# Reshaping a nanobody against SsrA-binding protein

A serine on a β-strand of SsrA-binding protein from *Helicobacter hepaticus* marks the binding site, where it forms hydrogen bonds with both CDR1 and CDR3 of the starting nanobody.

Target sequence: MPIRVIAKNKKAYFDYEILQSLESGIVLQGSEVKSIRAGRVNLKDSFIKIIRGEAFLFNAHISFLQTTYTHFKPNERRERKLLLHKKEIDKLFGSVSKESLSIVPLNIYFNQKNKIKLCIALVRGKKLHDKRESIKKKMLEREARAHMKSYGKKL

Starting nanobody: QVQLVETGGGLVQTGGSLRLSCKASGRTSSIYGMGWFRQAPGKERDFVAKIWWSDGSTTYADSVKGRFTISRDNASNMVYLLMNNLKPEDTAVYYCAASLIFVPIGPDEEDYNYWGQGTQVTVSS

Structure prediction before any mutation:
Amino acid sequence: MPIRVIAKNKKAYFDYEILQSLESGIVLQGSEVKSIRAGRVNLKDSFIKIIRGEAFLFNAHISFLQTTYTHFKPNERRERKLLLHKKEIDKLFGSVSKESLSIVPLNIYFNQKNKIKLCIALVRGKKLHDKRESIKKKMLEREARAHMKSYGKKL
Amino acid sequence: QVQLVETGGGLVQTGGSLRLSCKASGRTSSIYGMGWFRQAPGKERDFVAKIWWSDGSTTYADSVKGRFTISRDNASNMVYLLMNNLKPEDTAVYYCAASLIFVPIGPDEEDYNYWGQGTQVTVSS
């Protein structure tokens, strides 16, 4: 089976410099698996913490499919345990503990065995100057597009 | 951390061939795949081809499929782009790119973390 990416955390590419990445498993409920197969997952603003030697994904949104169980309201943003080898967890913990490094999910995908996996990354925050330049560029492009709309009919 | 250097660009006649080379150096053990992009004057940078480390799979832009071949030499950390039956519309600066992202990378520039300086390919009519 070819690998199929379900969702990308595009904001993370804007916010962070990616230093390395690796594959992680994730512990999911059956309802969450169904939702992910339907593409109802959003990784924006999610993050990973290592707590007592285990890795957890926080703030990832998995929207439940419509159901007849209206009185059951599971937490769509609950923390979820990640499945990593102890050696991998130890390396990530050492890197994060040094300074100013974080762990974020980059994308969620089906692997070659049709299992749901995360691509997680060790990242460094981008400098404020770099973010301002990106925003400024987008604003200038928006202004240029608006200006061209007013001139476009003459030429 | 990772440095990429392209070679092999130049001037060639329509119908001709060129082979571009890209050498990766530095912390190459973090690379999961490499690819080629190109940018014609006044245009955005477009995907050309990629090769993935884990299974050797390749992907090509429709405009180059059947004419271009991407390949890899693990021993030398080299990636090649063999370009056959070149056309004037292939004229561009060609960039080598490397991804540290663990999944097969698509045509999106944002999935590539390191870039070479580019090499000019000019196809004369």

All structures and changes in binding described here are computed, and none has been checked by experiment. Residues are numbered sequentially along each chain, not by an antibody scheme. Every substitution is in the nanobody, and each variant is made from and compared with the running best.

## 1. Leu100→Met and Pro104→Trp

In CDR3, Leu100 rests against target Leu19 and makes a backbone hydrogen bond to target Ser21, while Pro104 touches target Ile3. The pair of substitutions is strongly disfavored by the calculation and is dropped. No reliable bound arrangement emerges. The bulky tryptophan may not fit, but neither change is tested alone.

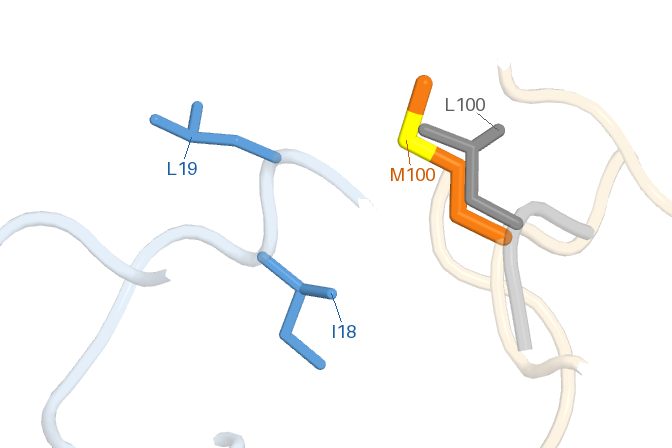
Leu100→Met beside target Ile18 and Leu19, with the old side chain in gray, the new one in orange and target residues in blue. Here and below, any dashes link polar atoms that lie close in one sampled model; the discussion ignores those that don't recur across predictions.

## 2. Asp55→Met

Asp55, in CDR2, has no stable contact with the target. Predicted binding is essentially unchanged, so aspartate stays. Methionine reaches target Gln112, and nanobody Glu110 meets target Tyr13, but these contacts apparently add little.

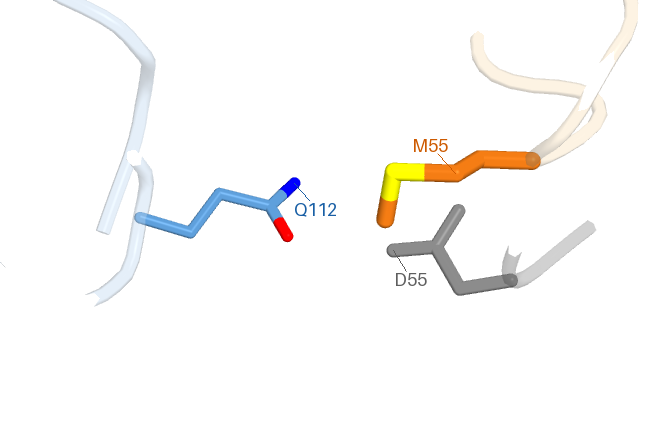
Asp55→Met near target Gln112.

## 3. Ile105→Thr

Ile105, in CDR3, also lacks a steady partner. Threonine is predicted to improve binding greatly, and this variant becomes the running best. The new residue hydrogen-bonds to target Lys8 and lies against both Lys8 and Asn107. Elsewhere, nanobody Asp55 gains contact with target Ile3, and nanobody Glu110 with target Tyr13. A small side chain bearing a hydroxyl probably suits these polar neighbors better than a hydrocarbon does.

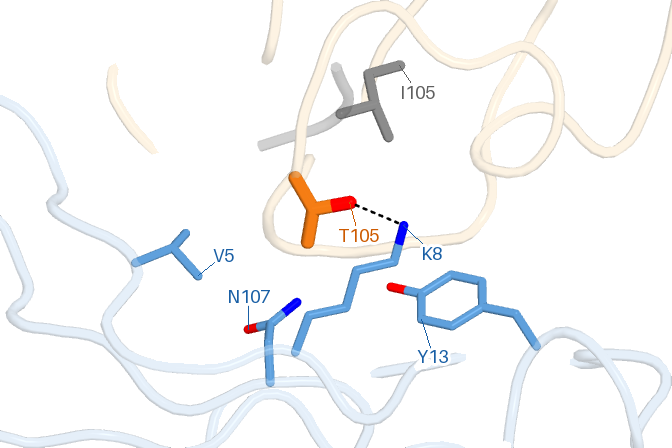
Ile105→Thr among target Val5, Lys8, Tyr13 and Asn107, with the old nanobody laid onto the new pose.

## 4. Asn113→Gln

Late in CDR3, Asn113 only grazes target Ile18. The substitution is favored by the calculation and is carried forward. Glutamine is longer by a methylene group, yet it touches Ile18 just as lightly, so the contacts do not explain the gain.

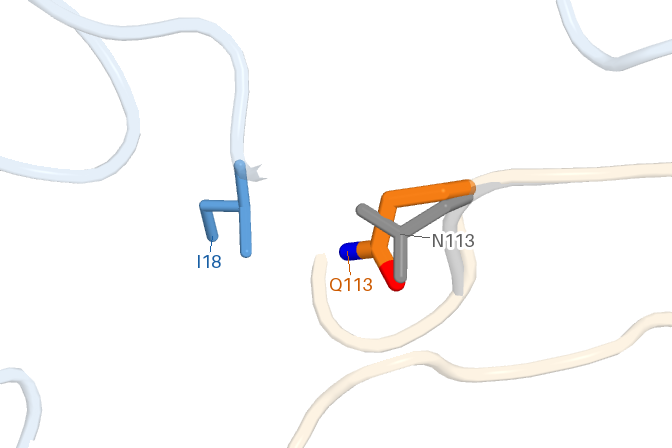
Asn113→Gln beside target Ile18, with the old nanobody superimposed on the new pose.

## 5. Leu100→Ala

Leu100 still contacts target Leu19 and bonds through its backbone to Ser21. Alanine is predicted to impair binding, and leucine is retained. The backbone bond survives, but the nanobody shifts and alanine meets target Ile18 instead. Although some new contacts form, nanobody Ile101 loses target Ile18 and Leu106, and nanobody Asp55 loses target Ile3. Leucine's bulk may help to seat the whole loop.

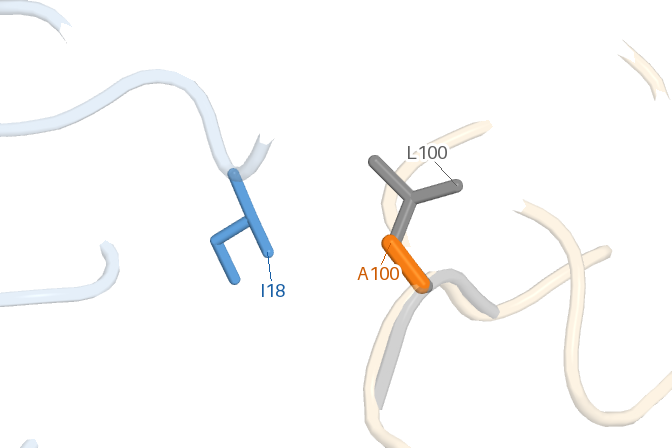
Leu100→Ala near target Ile18, with the old nanobody laid onto the new pose.

## 6. Tyr32→Gln and Phe102→Tyr

Tyr32, in CDR1, hydrogen-bonds to the backbone of target Ser21. Phe102, in CDR3, bonds to that serine through its own backbone and lies against target Leu22 and Glu23. Together the substitutions are predicted to improve binding, and both enter the running best.

The hydrogen bonds persist, and Tyr102 now also presses against Ser21. Nanobody Leu100 gains target Ile18, and nanobody Thr105 gains target Val5. Closer packing along CDR3 is a plausible cause, though neither substitution can be credited alone.

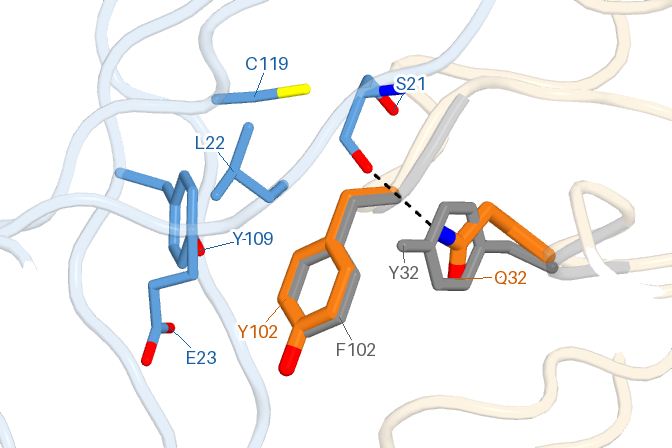
Phe102→Tyr and Tyr32→Gln with target Ser21, Leu22, Glu23, Tyr109 and Cys119, the old nanobody overlaid on the new pose.

## 7. Tyr102→Glu

Tyr102 lies along target Ser21, Leu22 and Glu23. The calculation strongly disfavors glutamate, which is discarded. It keeps the backbone bond to Ser21 and adds a hydrogen bond to the backbone of Glu23, while nanobody Asp111 pairs with target Lys8. However, the packing against Ser21 disappears, as does the bond from nanobody Gln32. Losing the ring and placing a negative charge near Glu23 probably outweigh the gains.

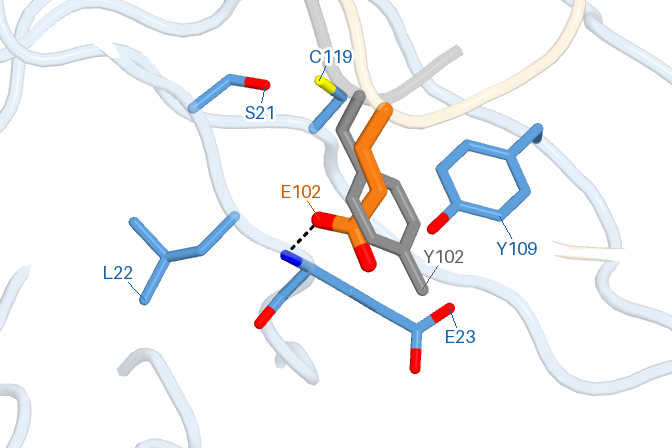
Tyr102→Glu beside target Ser21, Leu22, Glu23, Tyr109 and Cys119.

## 8. Val103→Ile

Val103, in CDR3, touches target Ile3 and Tyr109 and makes a backbone hydrogen bond to Asn107. The calculation is indifferent to the change, and valine stays. Isoleucine makes the same contacts, suggesting that its extra carbon is tolerated but finds nothing new to cover.

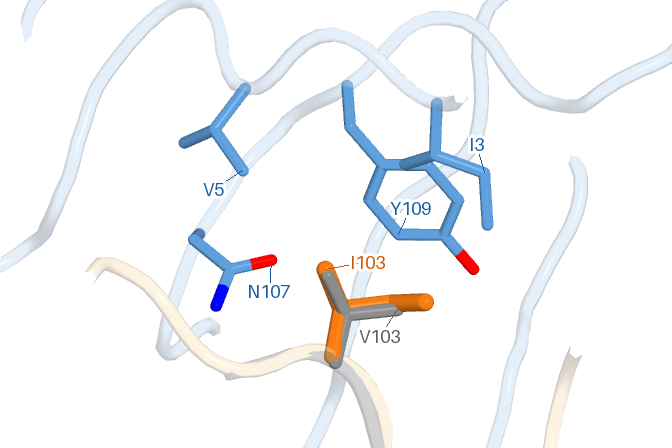
Val103→Ile among target Ile3, Val5, Asn107 and Tyr109.

## 9. Asp55→Gln

In the running best, Asp55 lies against target Ile3 and Gln112. Glutamine leaves predicted binding about level and is not adopted. It keeps the Ile3 contact and makes a backbone hydrogen bond to Gln112. A negative charge seems unnecessary here.

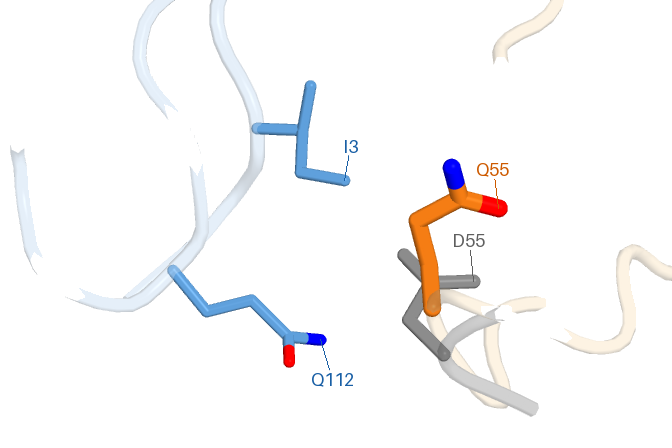
Asp55→Gln near target Ile3 and Gln112.

## 10. Tyr102→Pro

Tyr102 combines packing on the target strand with a backbone bond to Ser21. Proline is predicted to impair binding severely, so tyrosine remains. Proline touches target Ser21, Leu22 and Cys119, but the backbone bond and the Glu23 contact vanish, and nanobody Thr105 leaves target Val5. With no amide hydrogen and a constrained backbone, proline probably cannot pair with the strand.

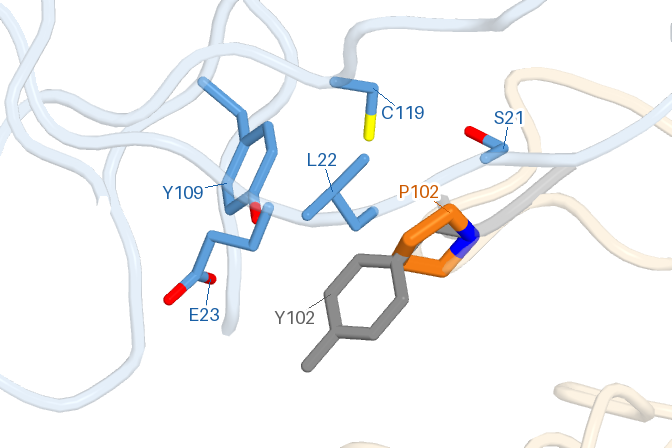
Tyr102→Pro beside target Ser21, Leu22, Glu23, Tyr109 and Cys119.

## 11. Ile101→Phe

Ile101, in CDR3, sits against a hydrophobic patch of target Tyr13, Ile18 and Leu106. This variant is heavily disfavored by the calculation and is set aside. Phenylalanine touches the same residues, and nanobody Glu110 even gains a salt bridge to target Lys10. The contacts alone do not explain the loss, although the rigid ring may be too large for the space.

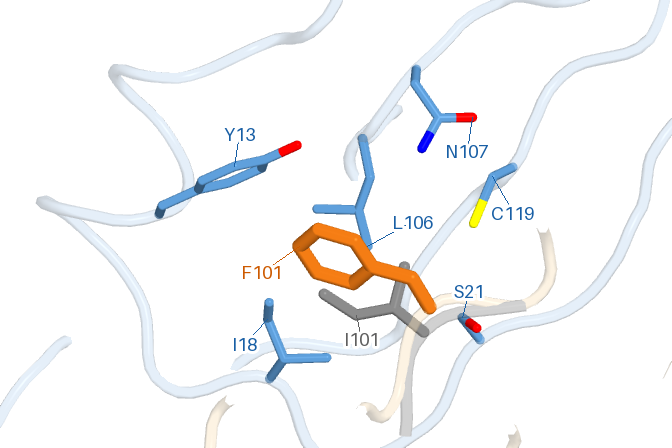
Ile101→Phe amid target residues including Tyr13, Ile18 and Leu106.

## 12. Thr105→Ile

Thr105 contacts target Val5, Lys8 and Asn107 and hydrogen-bonds to the lysine. Restoring isoleucine is predicted to impair binding, and threonine is kept. Only packing against Lys8 remains at this position. Nanobody Asp111 gains a salt bridge to that lysine, which apparently cannot make up for the lost hydrogen bond and packing.

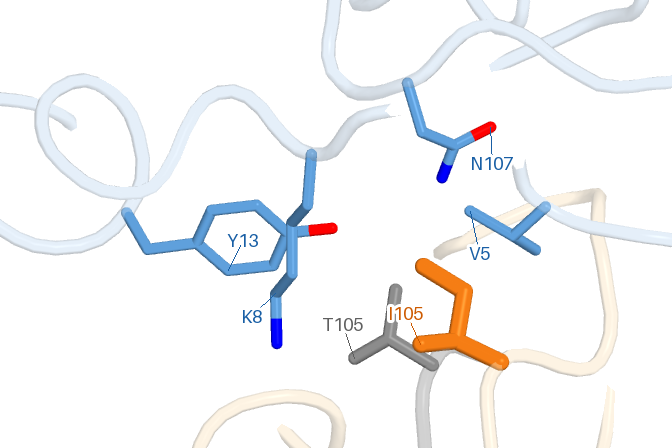
Thr105→Ile among target Val5, Lys8, Tyr13 and Asn107.

## 13. Ile101→Val

Ile101 spans target Tyr13, Ile18 and Leu106. Shortening it makes no appreciable difference to predicted binding, and the running best stands. Valine retains only Leu106, while nanobody Asp111 gains a hydrogen bond to target Tyr13. The patch seems to accept a smaller side chain more readily than a larger one.

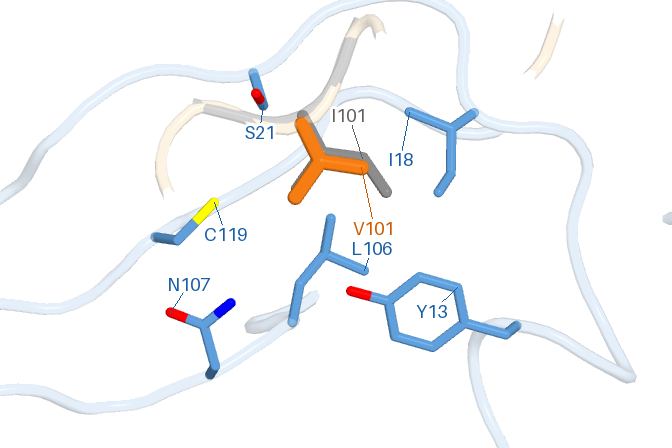
Ile101→Val amid target residues including Tyr13, Ile18 and Leu106.

## 14. Asp111→Glu

Asp111, in CDR3, now only brushes target Lys8 and Tyr13. Glutamate is favored by the calculation and joins the running best. It forms a salt bridge with Lys8, probably because the longer side chain brings the same charge within easier reach.

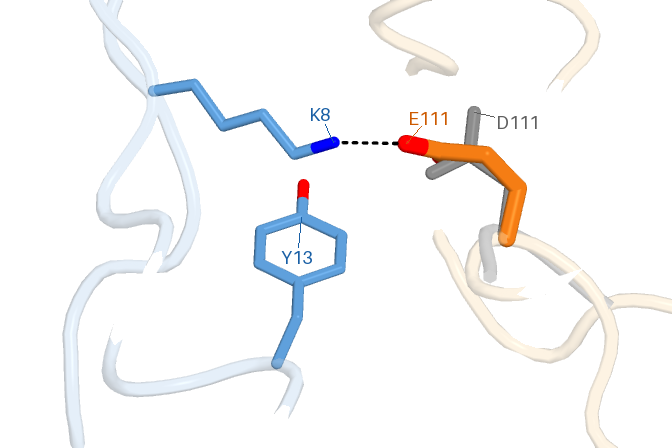
Asp111→Glu near target Lys8 and Tyr13.

## 15. Thr105→Ile

With nanobody Glu111 in place, Thr105 still hydrogen-bonds to target Lys8 and touches Val5 and Asn107. This time the reversal is predicted to impair binding greatly, and threonine again stays. Isoleucine keeps only packing against Lys8, and nanobody Glu110 loses target Tyr13. The glutamate at 111 thus appears to be no replacement for the hydroxyl.

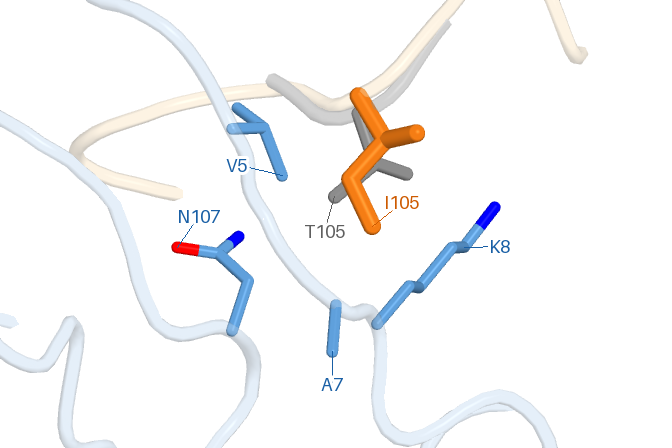
Thr105→Ile among target Val5, Ala7, Lys8 and Asn107, with the old nanobody laid onto the new pose.

## 16. Ser30→Phe

Ser30, in CDR1, makes no lasting contact with the target. The substitution is neutral in the calculation and is not retained. Phenylalanine reaches target Gln20, but a ring against this polar side chain presumably offers little.

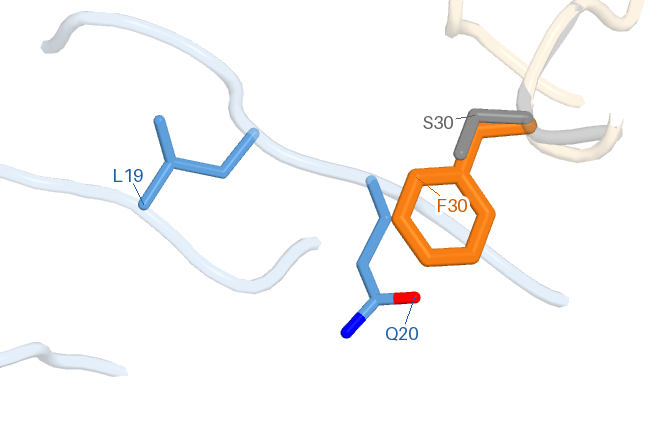
Ser30→Phe near target Leu19 and Gln20, with the old nanobody superimposed on the new pose.

## The final design and its lessons

The best design overall is variant 14, which carries Tyr32→Gln, Phe102→Tyr, Ile105→Thr, Asp111→Glu and Asn113→Gln. It is predicted to bind far better than the starting nanobody, and its interface is modelled with confidence.

Final sequence: QVQLVETGGGLVQTGGSLRLSCKASGRTSSIQGMGWFRQAPGKERDFVAKIWWSDGSTTYADSVKGRFTISRDNASNMVYLLMNNLKPEDTAVYYCAASLIYVPTGPDEEEYQYWGQGTQVTVSS

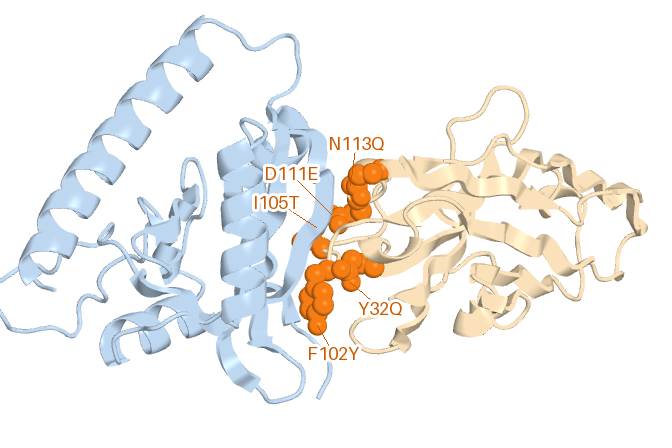
The final complex, with the target in pale blue, the nanobody in pale orange and the side chains that differ from the start as orange spheres.

The predictions favor an interface carried by CDR3, whose backbone bonds to target Ser21 from positions 100 and 102 and to target Asn107 from position 103. Along this stretch they favor leucine at 100, isoleucine or valine at 101 and 103, and an aromatic ring at 102. Around target Lys8 they prefer polar partners: threonine at 105 and glutamate at 111, with nanobody Glu110 also forming a salt bridge in the final model. Glutamine is favored at 113, which ends up against target Ile18, and at 32, where it is tested only together with Tyr102.

The changes tried at positions 30 and 55 bring no predicted gain. The calculations argue against alanine at 100, phenylalanine at 101, glutamate or proline at 102, isoleucine at 105, and the combination of Met100 with Trp104.